Scientist: The target is a putative lipoprotein from Alphaproteobacteria: MSIDIPTFLPEDYFDRQLAAFGMFIDRFGTVQRQFRVTIDGRRTDDGFILDEYFVYDDGALETRQWIVTACGDGLYRGECADVLGHATGRLTDNVLSWHYKFNLPMFGRKVTVLFDDVMALQDGSVMVNRAKVSKWGILLGEVLITFRPVS

The starting minibinder is: GLRQILEGLARLFQVLADAAYGKISRDEMAKRVKALYRELAPLVRAAERAGEDIAEQSDDFASLLAIALIYIRPEDEADDEIDEMARYVAASN

Co-folded model of the target and the binder:
């Protein structure tokens, strides 16, 4: 018995405008923040670039840009402001793992935290992402995000 | 000195880990974090004033406090010591 698992090629999937809705759930199961993201993605010669525009439930705004390189054999490398070094990713079938350290603002200070994301492409071009956010092995919470094409 | 600071940071980390794994309540965590703040903040400040090479430990202390504040503040407002800790974290930047 099998289910249909779509073919996932990040360079193709992200070559479009995407809308996402997400939330941060703390260690105790409480939804602490909700947000929407508009993503303008475009394919490049060796990967893709994502311009991400966040609107949070308290009205805060944030932008990020990811420059992603496809390294072959399902391996990916990403660069982003506030990321220490670079992000790394591995694609297996329809699932892209993505790992990076990010300088997250907390109480007027930037605190380096680890993001461990699992992004799974689903039927209908919907992508589901679950990110674990931790420091020193202490789980701070999780981010759940769904992505879909704008049109 | 550095030894006392390192021992205190290890205890602060353990308090946060114990709370994360459900071994102590959020209220008990807050109590222990405040006690460790009272103990450690003067030691870190004194070492900084003396020019000791503790930049990493000072950063770790502020980071551990910031993590603790994420899990304390949503339910408990009007706590002078929690506010002082938040100011300490902001000023250490």
């Amino acid at each position: 018995m099998s289910i249909d698992i779509p073919t996932f090629l990040p360079e193709d999937y992200f070559d479009r405008q995407l809308a996402a809705f997400g939330m941060f759930i703390d260690r105790f199961g409480t939804v602490q923040r909700q947000f929407r993201v508009t993503i303008d993605g475009r394919r490049t010669d060796d990967g893709f670039i994502l311009d991400e525009y966040f609107v949070y439930d308290d009205g805060a705004l944030e932008t990020r840009q990811w420059i992603v390189t496809a390294c072959g054999d399902g391996l990916y490398r990403g660069e982003c402001a506030d990321v220490l070094g670079h992000a790394t990713g591995r694609l297996t079938d329809n699932v892209l793992s993505w790992h990076y350290k990010f300088n997250l603002p907390m109480f007027g200070r930037k605190v380096t935290v680890l993001f461990d994301d699992v992004m799974a492409l689903q039927d209908g071009s919907v992508m589901v992402n679950r990110a674990k956010v931790s420091k020193w092995g202490i789980l701070l919470g999780e981010v759940l995000i769904t992505f879909r094409p704008v049109s | 000195g550095l030894r006392q600071i390192l021992e205190g940071l290890a205890r602060l980390f353990q308090v946060l880990a114990d709370a994360a794994y459900g071994k102590i309540s959020r209220d008990e965590m807050a109590k222990r974090v405040k006690a460790l703040y009272r103990e450690l903040a003067p030691l870190v400040r004194a070492a900084e004033r003396a020019g000791e090479d503790i930049a990493e430990q000072s950063d770790d202390f502020a980071s551990l406090l910031a993590i603790a504040l994420i899990y304390i503040r949503p339910e408990d407002e009007a706590d002078d010591e929690i506010d002082e800790m938040a100011r300490y974290v902001a000023a250490s930047n």

What is the site like?

Colleague: Target strands supply hydrophobic F24, M106, V111, I138 and L140, alongside charged R109. Its loops add R27, F28, F107 and W136. Every structure and binding outcome here is predicted from a modeled interface, not measured.

Scientist: What about mutating the binder from Y to W at position 21, R to V at 26 and S to D at 92?

Colleague: The starting design has no reliable pose, so the old contacts are unknown. This design ranks lower and is dropped. It also lacks a reliable pose, leaving the result unexplained.

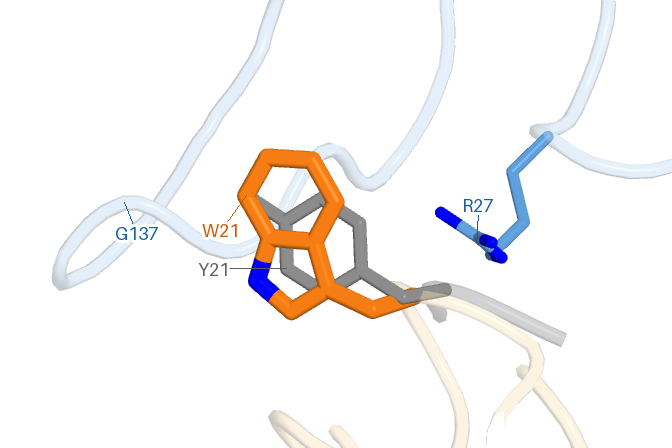
Y to W at position 21 near target R27 and G137, with the old side chain gray, the new orange and target residues blue. Dashes in these pictures mark polar contacts in a single prediction; some don't hold up in repeat predictions, and the text doesn't count them.

Scientist: And Y to F at position 71, in helix 3?

Colleague: Y71 has no contacts we can trust. Predicted affinity rises sharply, and this becomes the working design. F71 packs against target R27, F28, I138 and L140. Removing the hydroxyl probably spares the cost of burying a polar group in this largely hydrophobic patch.

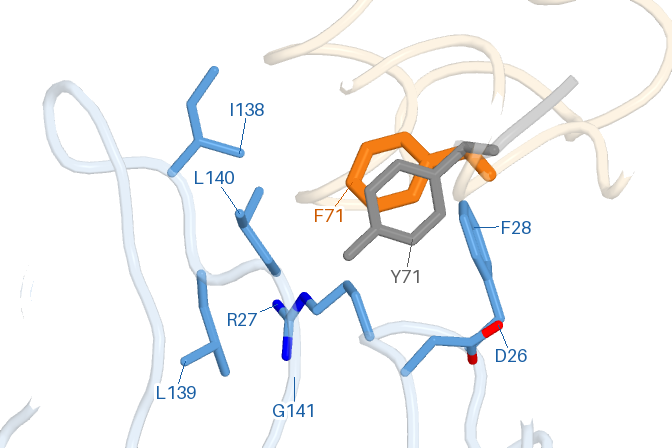
Y to F at position 71, among target R27, F28, I138 and L140.

Scientist: How about F to I at position 13, R to W at 26 and A to G at 66?

Colleague: The old residues touch target I138, F28 and M106, respectively. The combination ranks far lower, with no dependable pose. Glycine may loosen helix 3 and tryptophan may crowd the interface, but their effects cannot be separated.

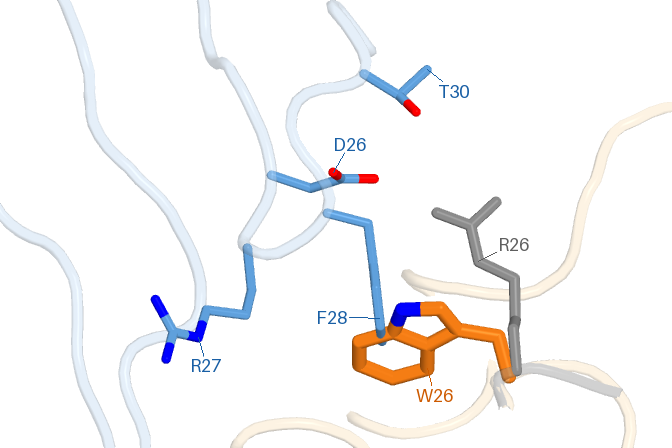
R to W at position 26, laid onto the earlier design's pose near target R27 and F28.

Scientist: What does Y to N at position 21 do?

Colleague: Y21, in helix 1, hydrogen-bonds to the backbone of target G137. The mutation is expected to help and is kept. N21 has no lasting target contact, and binder P74 loses target F107, so the contacts don't explain the gain.

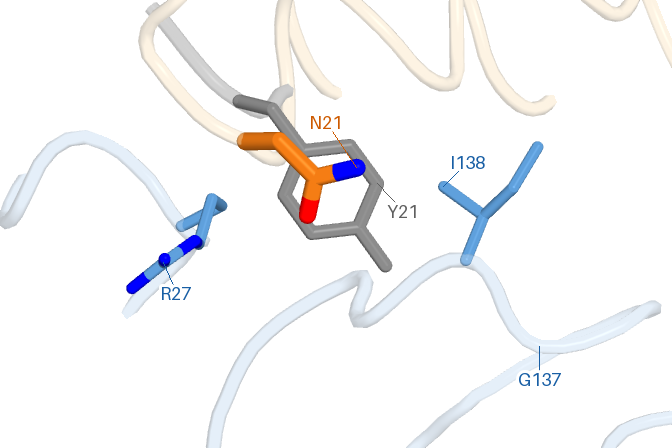
Y to N at position 21, near target R27, G137 and I138.

Scientist: Consider A to G at position 19, D to K at 59 and A to I at 90.

Colleague: Binder A19 grazes target F28, D59 forms a salt bridge with target R109, and A90 shares a backbone hydrogen bond with target F107. Predicted affinity falls steeply, and the pose becomes uncertain. Lysine may repel the target arginine, though any of the three could contribute.

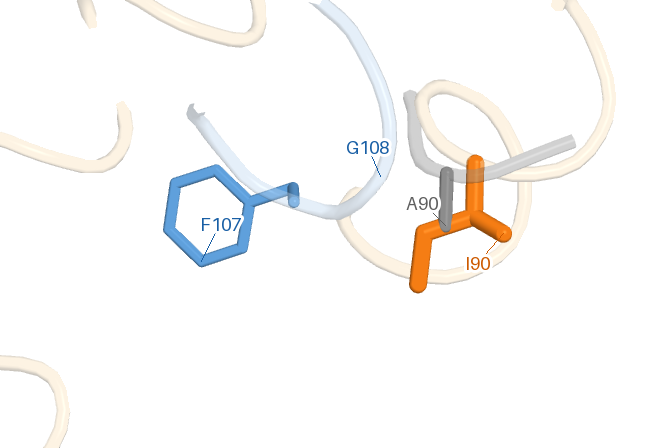
A to I at position 90, near target F107 and G108.

Scientist: And A to R at position 86, in helix 4?

Colleague: A86 only brushes target F107. The design ranks higher, so we carry it forward. R86 packs against that ring, probably because its longer side chain spans a gap alanine leaves open.

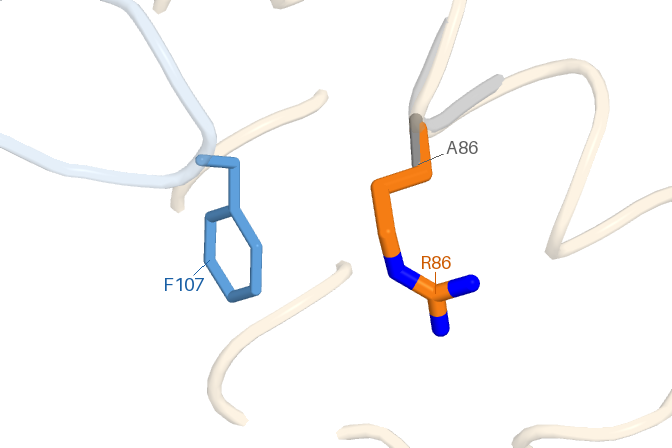
A to R at position 86, beside target F107.

Scientist: What about L to W at position 16, in helix 1?

Colleague: L16 lightly touches target I138. This mutation is expected to reduce affinity greatly. W16 reaches target K135, W136, I138 and L140, but binder A17 loses target I138, while binder D60 and S63 lose target W136. The large ring seems to displace its neighbors.

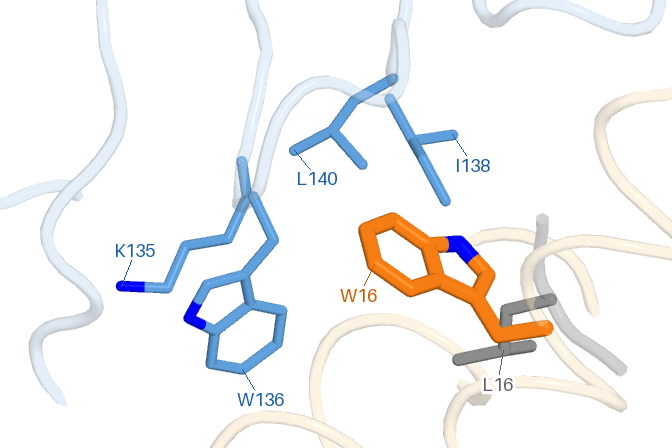
L to W at position 16, with target K135, W136, I138 and L140.

Scientist: How does F to I at position 13 fare alone?

Colleague: F13, in helix 1, rests against target I138. Predicted affinity is about unchanged, so the working design stays. I13 makes weaker contact there, while binder S63 gains target V111. The earlier loss involving this mutation may therefore owe more to positions 26 and 66.

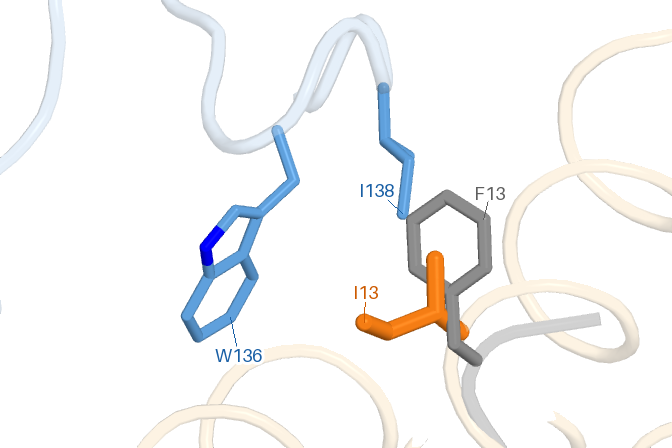
F to I at position 13, near target W136 and I138.

Scientist: And D to I at position 60, in helix 3?

Colleague: D60 lies against target W136. The design ranks about level and isn't kept. I60 touches the same ring; binder R26 gains a salt bridge to target D26, while binder A17 loses target I138. These changes may offset each other.

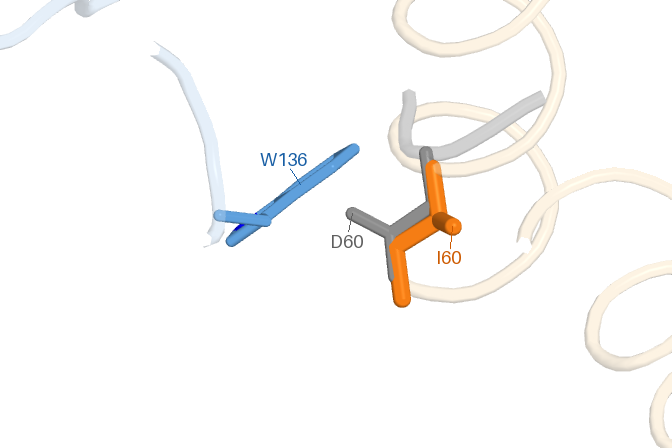
D to I at position 60, beside target W136.

Scientist: Take A to L at position 20, A to I at 66 and P to E at 74.

Colleague: Binder A20 makes a backbone hydrogen bond to target R27, A66 touches target M106, and loop residue P74 meets target T30. Together the mutations are expected to hurt badly. L20 trades the bond for packing, I66 reaches target M106, F107, R109 and V111, and E74 has no steady partner. The larger side chains may crowd a close fit, though no mutation is isolated.

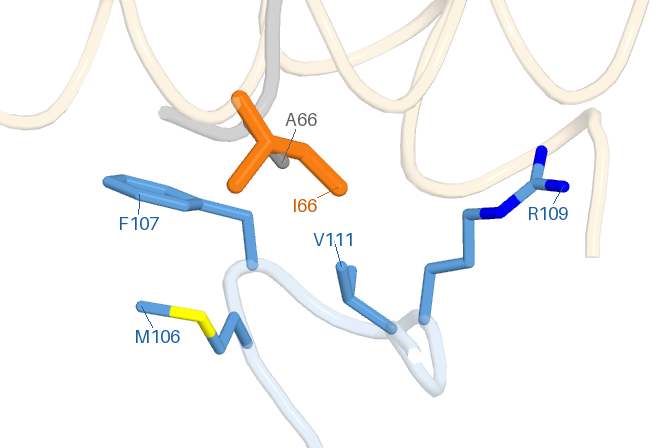
A to I at position 66, with target M106, F107, R109 and V111.

Scientist: What about A to P at position 19, D to P at 59 and N to R at 93?

Colleague: Binder A19 skims target F28, D59 pairs with target R109, and terminal N93 touches that arginine and hydrogen-bonds to the backbone of target G108. This design ranks far lower. P19 loses contact, P59 meets target W136 instead, and R93 scarcely reaches target R109. Losing the salt bridge and hydrogen bond probably matters, and prolines may distort helices 1 and 3.

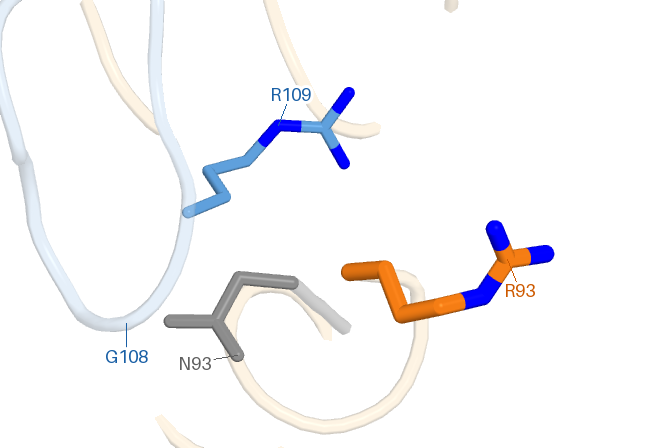
N to R at position 93, near target G108 and R109.

Scientist: And A to S at position 17, L to A at 64 and I to L at 70?

Colleague: Binder A17 touches target I138, and L64 touches target W136. I70 contacts target M106, F107 and L140, with a backbone hydrogen bond to target Q32. Predicted affinity rises, and all three join the working design. S17 and A64 keep those partners, while L70 lies against target F24, Q32 and M106. Leucine's different branching may fit better, but the gain belongs to the set.

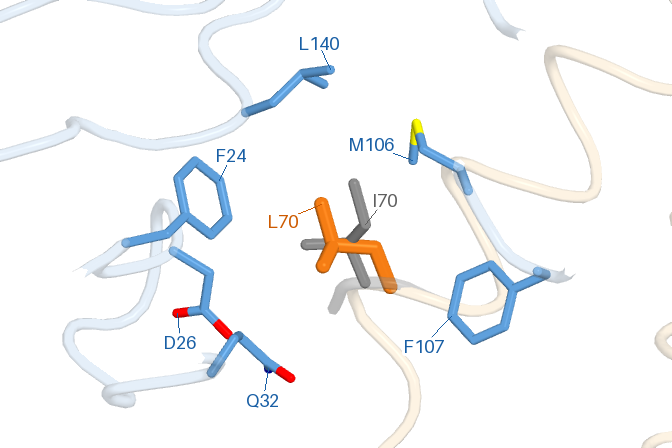
I to L at position 70, among target F24, Q32, M106, F107 and L140.

Scientist: How about A to G at position 64, A to K at 90 and S to T at 92?

Colleague: Binder A64 meets target W136, A90 now only grazes target F107 and G108, and S92 hydrogen-bonds to target R109. Predicted affinity holds roughly steady, and none is kept. G64 makes lighter contact, while K90 and T92 preserve the old interactions, which may explain the tie.

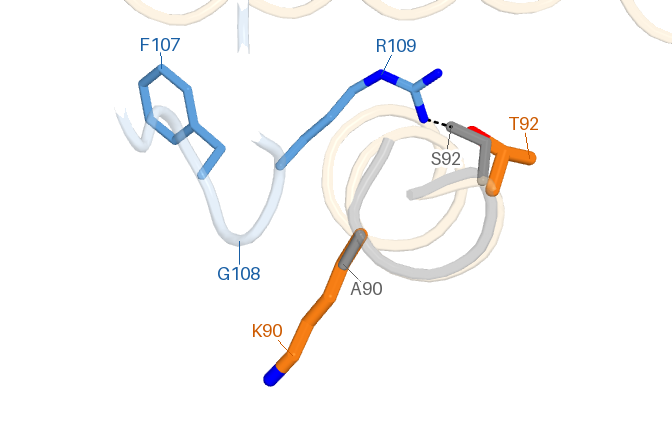
S to T at position 92 and A to K at 90, near target F107, G108 and R109.

Scientist: What does D to P at position 80 do?

Colleague: D80 has no persistent target contact. The ranking hardly moves, so the working design stands. P80 has none either, and is probably tolerated because it sits near the start of helix 4.

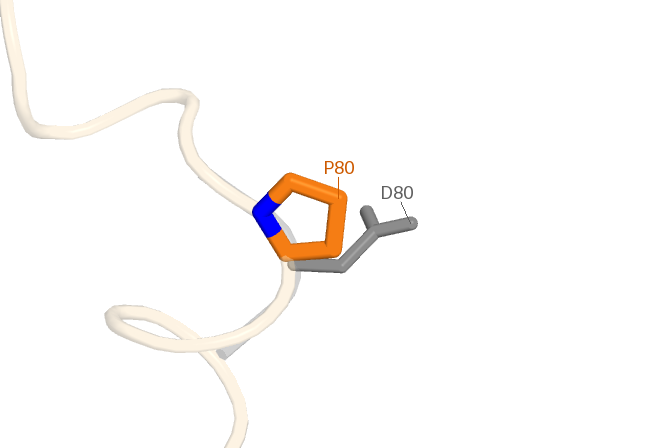
D to P at position 80, with no target residue close enough to draw.

Scientist: And F to I at position 13, D to P at 80 and D to R at 83?

Colleague: F13 now rests on target W136; neither helix 4 aspartate has a steady target partner. The combination is expected to enhance affinity and is kept. I13 still touches target W136, binder S63 loses it, and P80 and R83 stay off the interface. The contacts don't explain the gain. The first two mutations are about neutral alone, suggesting R83 or a combined effect.

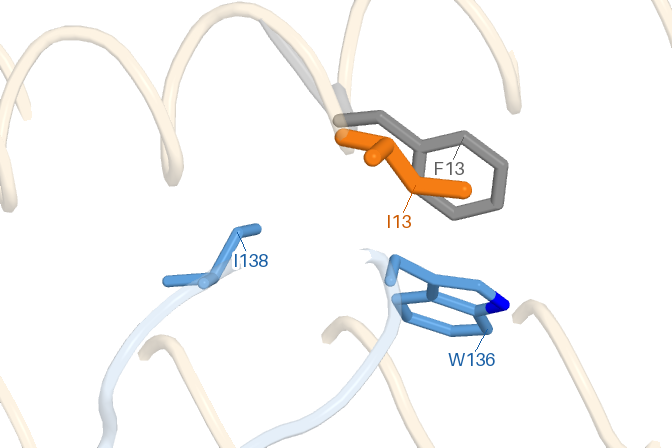
F to I at position 13, beside target W136 and I138.

Scientist: Which design ranks highest overall?

Colleague: That one, with predicted affinity far above the start: GLRQILEGLARLIQVLSDAANGKISRDEMAKRVKALYRELAPLVRAAERAGEDIAEQSDDFASALAIALLFIRPEDEADPEIREMRRYVAASN

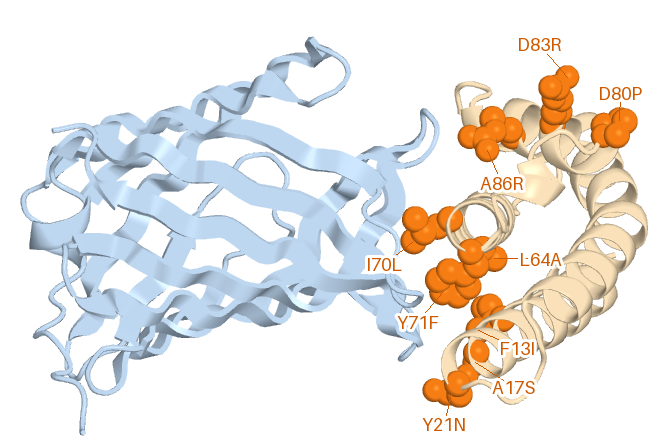
The final complex, with the target pale blue, the binder pale orange and side chains that differ from the start as orange spheres.

Scientist: So what does this target want from a binder?

Colleague: The predictions favor a hydrophobic face on helix 3. The clearest preference is phenylalanine over tyrosine at position 71, against target F28, I138 and L140. Nearby, binder L70 covers target F24, M106 and F107, and binder I67 meets target W136. Binder D59 supplies a negative charge for target R109, and the long side chain of R86 reaches target F107. Asparagine is favored over tyrosine at 21, for unclear reasons.

They argue against tryptophan at 16, despite its extra contacts. More tentatively, since these mutations come in groups, they favor keeping alanine at 20 and 66, avoiding positive charge at 59, and keeping proline out of helices 1 and 3.